The target is the biotin carboxyl carrier protein of acetyl-CoA carboxylase.

Target sequence: MTMDLRKLKKLIDLVQESGISELEITEGEEKVRISKAGPNFVMPTAMPNFNYGAPPAHQVGAPNQTSTPQVTNQAPEAVNPDDEGHVVKSPMVGTFYRSPSPGSPPFAEVGQSVSEGQTLCIIEAMKLLNEIESDVSGTIKRILVENGQPIEYGQPLFIIS

Starting binder sequence: GRVIHARMRFRDKDAARRAPEIIRRLVEILVDDDEDRKVRVKVHPYESPDYVEIYLEIEFDDD

All structures and changes in binding described here come from prediction, not from measurement.

Q: With the starting binder as the baseline, what does I22V/I23L/L26E do in its first helix?

A: The candidate ranks far worse, and no reliable pose is found. In the baseline, binder I22 rests against target L14, S18 and I20, binder L26 meets target L14 and L23, and binder I23 only grazes the target. Placing a charge among leucines is a likely cost, though the other substitutions may contribute.

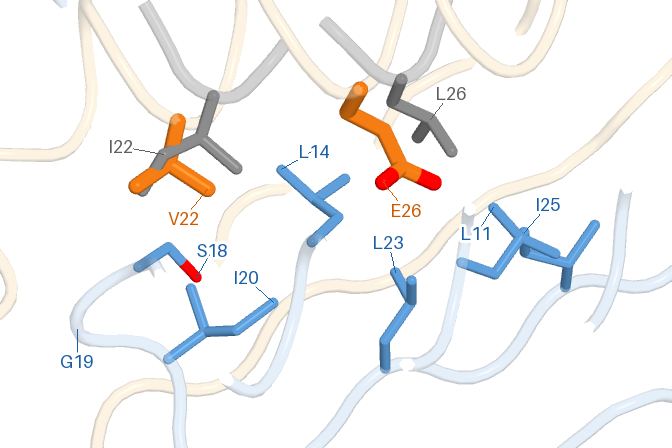
I22V and L26E are overlaid on the earlier pose near target L14, I20 and L23, with old side chains gray, new ones orange and target residues blue. Throughout, dashed lines are the polar contacts of just the one model drawn; the text goes by what most predictions agree on, which may be fewer bonds.

Q: How does R24Q/L26R/Y46L fare?

A: It is a far poorer predicted binder, again without a dependable pose. Binder R24 had lain against target M126, while binder Y46 had no stable contact. Both candidates so far put a charge at binder position 26, which suggests that the target's leucine patch needs a nonpolar partner.

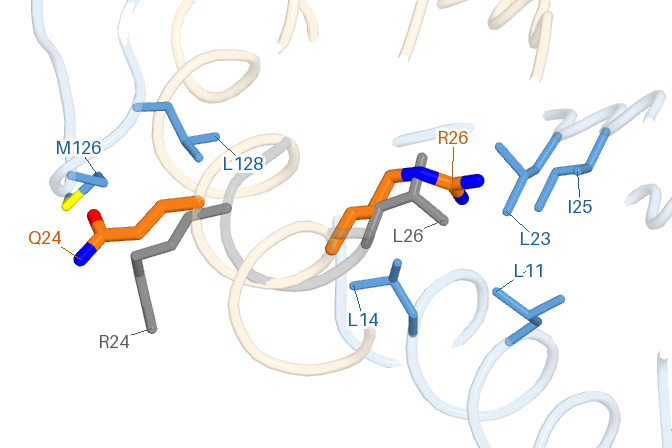
L26R and R24Q are overlaid on the earlier pose near target L14, L23 and M126.

Q: What about R25P/L30A, also in the first helix?

A: The ranking is about the same, so the baseline stays. Binder P25 keeps the arginine's contact with target L14 but gives up its salt bridge to target E17. Binder position 30 is marginal with either side chain. Proline usually strains a helix, but new packing elsewhere, including binder L26 against target I25, may compensate.

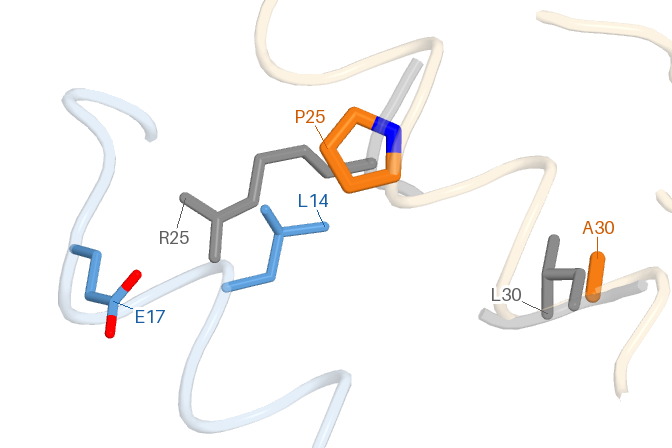
R25P and L30A are shown with target L14 and E17.

Q: What follows from A6V/H44R, in the binder's first and second strands?

A: The pair ranks better and becomes the baseline. Binder A6 hardly reached target I25, whereas valine, a branched residue well suited to strands, packs against it. Binder position 44 touches the target only lightly before and after, although neighboring P45 gains target V88, E133 and D135. Either substitution could be responsible.

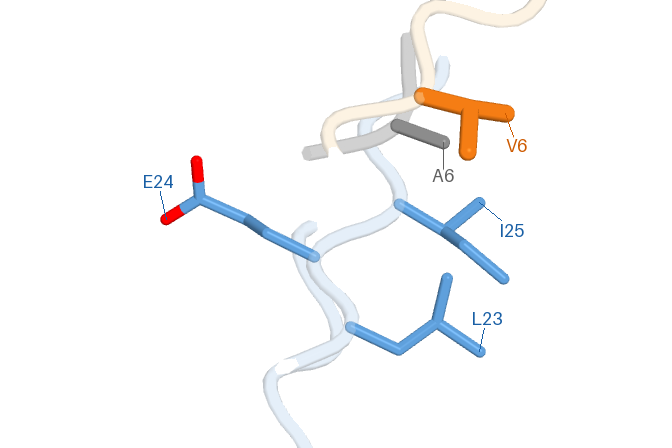
A6V is shown with target L23, E24 and I25.

Q: Does the binder loop substitution D50H matter?

A: It is computed to be about neutral and is not kept. Neither aspartate nor histidine makes a lasting contact with the target, which probably explains the indifference.

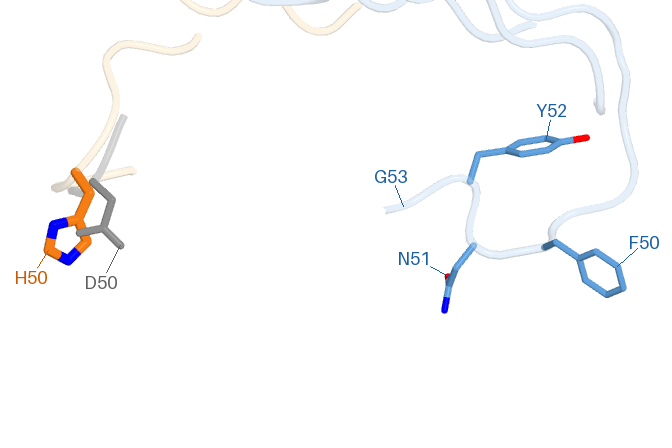
D50H is shown with target F50, N51, Y52 and G53.

Q: How does V41I/R44K, in the second strand, compare?

A: It ranks worse. Binder I41 still touches target L128, but the backbone hydrogen bonds from binder 41 to target E131 and binder V43 to target E133 disappear. Binder K44 also loses the arginine's faint contact with target P91. Looser strand pairing may be the cost, but it cannot be assigned to either substitution alone.

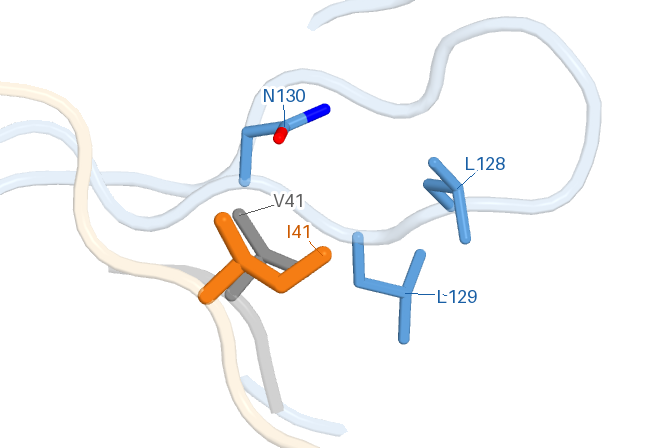
V41I is shown with target L128, L129 and N130.

Q: And I4M/E47D?

A: Predicted binding is essentially unchanged, and the baseline stands. Binder M4 adds target I25 to the existing contact with target E27. Shortening binder E47 removes a like-charge approach to target D135, but binder P45 loses its packing on target E133 and D135. The gains and losses may cancel.

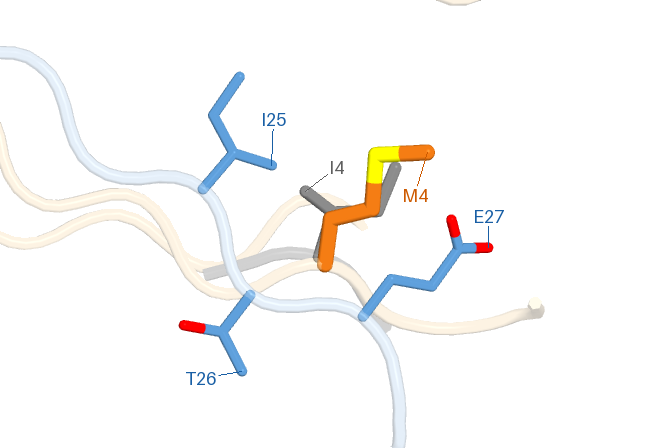
I4M is shown with target I25, T26 and E27.

Q: What is the effect of R11E/R24Y/V43M?

A: The candidate ranks level with the baseline and is set aside. In a binder loop, E11 turns a repulsion with target K36 into a salt bridge, and on the second strand M43 reaches further, to target M92 and I132. Binder Y24 still lies against target M126 but loses the arginine's hydrogen bond to its backbone. The added contacts bring no net advantage.

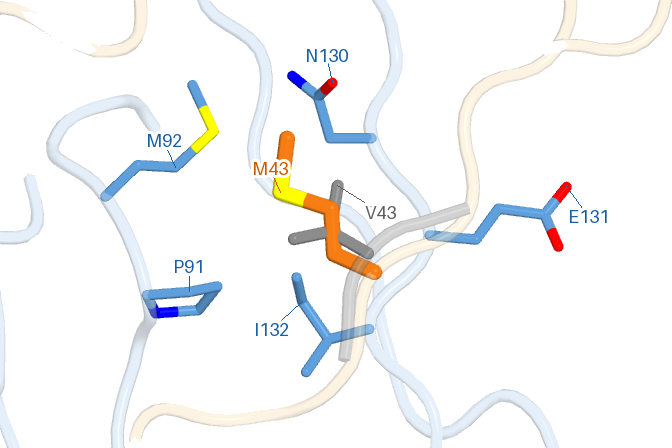
V43M is shown with target P91, M92, N130, E131 and I132.

Q: What happens with K42R alone, on the second strand?

A: It is computed to be unfavorable. Binder K42 lay against target E131 and E133, and arginine forms salt bridges with both. However, the binder's helix loses contacts, A16 with target Y153 and P20 with target M92 and A125. The new charge pairs may come at the expense of how the helix sits.

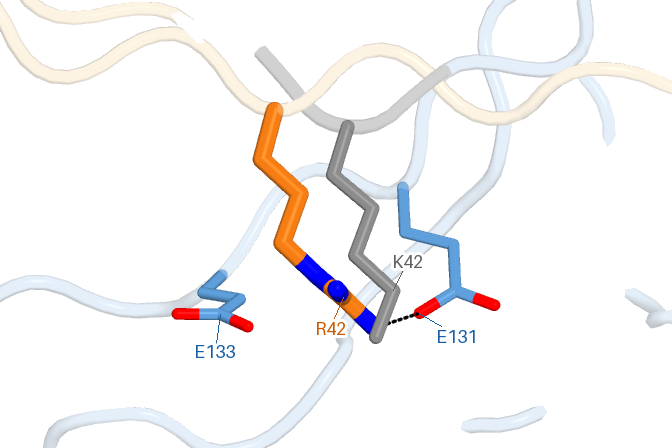
K42R is shown with target E131 and E133.

Q: What if it is combined with first-strand substitutions, as R7N/R9N/K42R?

A: This is also a poorer predicted binder. Both asparagines preserve the backbone hydrogen bonds to the target strand, but binder R7's salt bridge to target E24 and binder R9's to target E22 are gone. Binder R42 again pairs with target E131 and E133. Since K42R ranks worse by itself, the asparagines' share is uncertain.

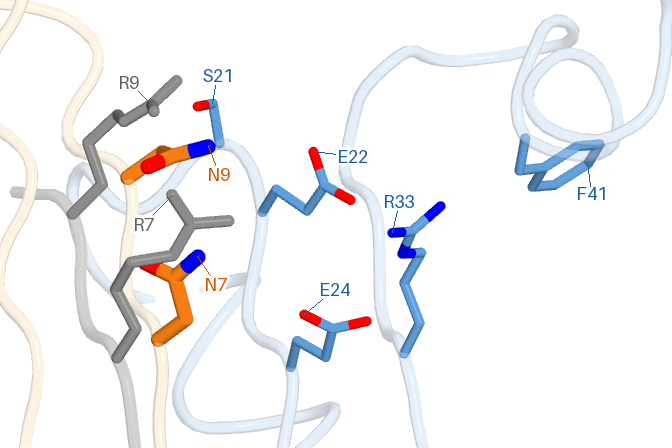
R9N and R7N are shown with target S21, E22, E24 and R33.

Q: How does the first strand respond to R7F/F10I?

A: The candidate ranks worse. Binder F7 lies across target E22 and E24 and keeps its backbone bond, removing both the repulsion with target R33 and the salt bridge to target E24. Binder I10 meets target I20, as phenylalanine did. This acidic stretch may prefer a positive partner, though position 7 is never changed alone.

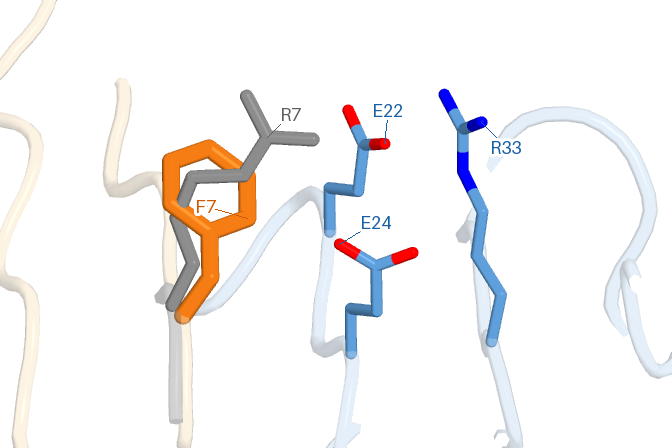
R7F is shown with target E22, E24 and R33.

Q: What does A19L do in the first helix?

A: It is a far better predicted binder and becomes the baseline. Binder A19 made no consistent contact, whereas leucine reaches target P91 and M92. Contacts shift elsewhere too, but the likely explanation is that the longer side chain covers a nonpolar surface that alanine left unused.

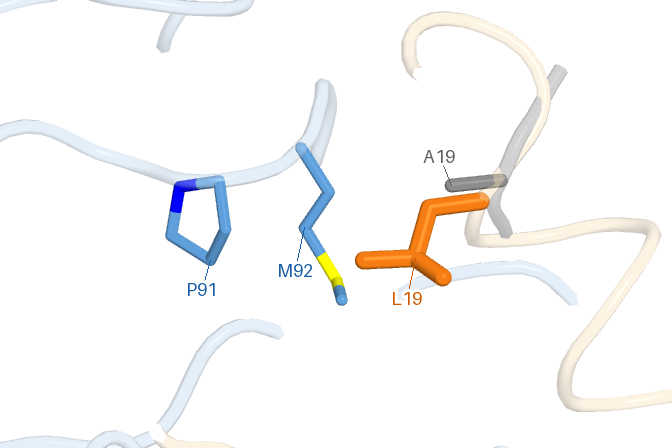
A19L is shown with target P91 and M92.

Q: How about A16L/I22P/I23A in the same helix?

A: The combination ranks far worse. Binder L16 keeps the contact with target Y153, but binder P22 loses target I20, retaining only S18. Binder A23 gives up light contacts with target M92, L128 and N130. Reduced nonpolar packing and a proline within the helix could both contribute.

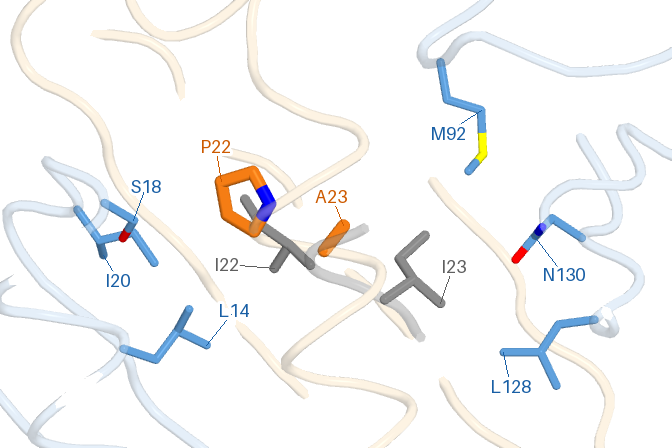
I22P and I23A are shown with target L14, S18, I20, M92, L128 and N130.

Q: Where does E28D/V41I/D61I rank?

A: It ranks better and is carried forward as the baseline. Binder I41 adds target L128 to its packing on target N130, and this time the backbone bond to target E131 survives. Binder positions 28, in the helix, and 61, in the third strand, have no stable target contact before or after. V41I also appeared in a poorer candidate, so its effect may depend on context, or the other substitutions may act indirectly.

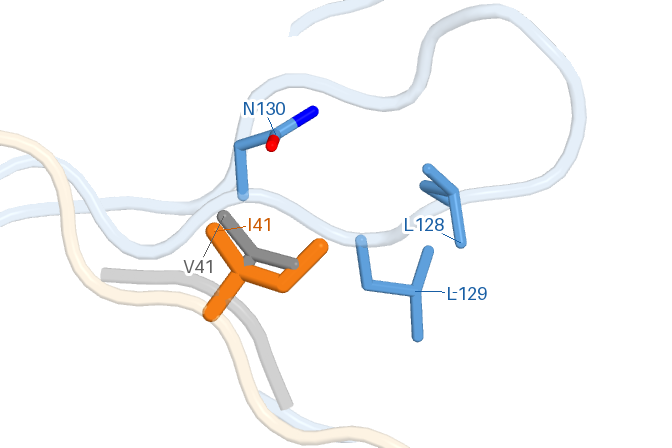
V41I is shown with target L128, L129 and N130.

Q: What comes of L26A/K42E?

A: It is computed to be strongly unfavorable. Binder A26 only brushes target L14, where leucine packed. Binder E42 loses contact with target E131 and E133, as might be expected between like charges, and binder L19 slips off target P91. Both substitutions are plausible costs, and position 26 may need bulk as well as nonpolar character.

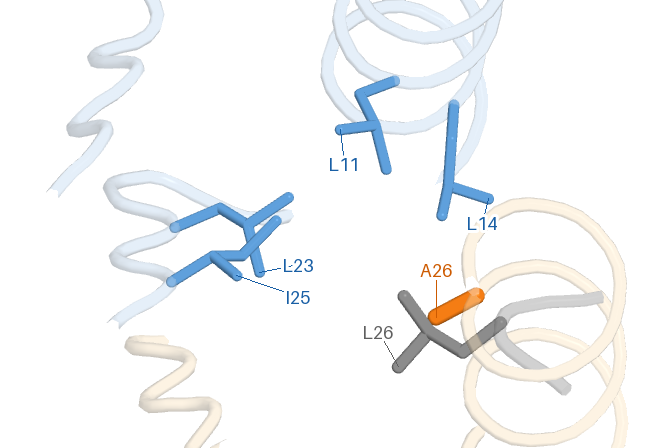
L26A is shown with target L11, L14, L23 and I25.

Q: How does A16V/P20L/K42H turn out?

A: It ranks worse, leaving the baseline in place. On the helix, binder V16 retains target Y153, and binder L20 adds target V93 to M92 and A125. Binder H42 hydrogen-bonds to target E131 and E133, while binder I41 loses target L128 and binder V43 loses target N130. The second strand may fit less well, but the contacts do not single out a cause.

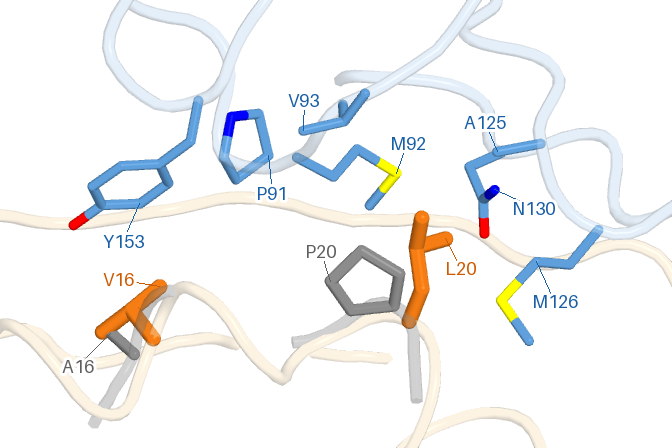
P20L and A16V are shown with target M92, V93, A125 and Y153.

The best design overall carries A6V/A19L/E28D/V41I/H44R/D61I. It ranks far better than the start, and its interface is predicted with confidence.

Final binder sequence: GRVIHVRMRFRDKDAARRLPEIIRRLVDILVDDDEDRKVRIKVRPYESPDYVEIYLEIEFIDD

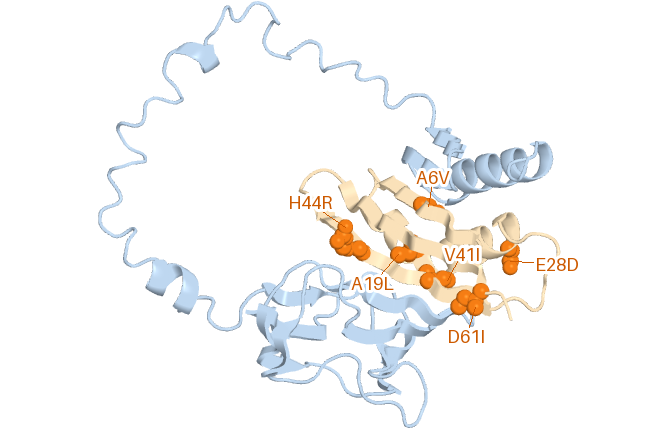
The final complex shows the target in pale blue, the binder in pale orange and the side chains that differ from the start as orange spheres.

The predictions favor a binder that pairs a strand with each of two target segments, S21 to T26 and E131 to E133, and covers nonpolar surfaces with a helix. The clearest gain is leucine at binder 19, against target P91 and M92. Binder I22 and L26 supply large nonpolar side chains for the surface around target L14 and I20. Branched residues at binder 6 and 41, facing target I25 and L128, belong to the best design, though neither is tested alone.

Near the target's glutamates, the predictions favor keeping binder R7 by target E22 and E24, and binder K42 by target E131 and E133. They argue against charge or alanine at binder 26 and against shrinking binder 22, though that evidence comes from combined substitutions. Every candidate that replaces binder K42 ranks worse, even with arginine, so an added salt bridge is no guarantee of better predicted binding.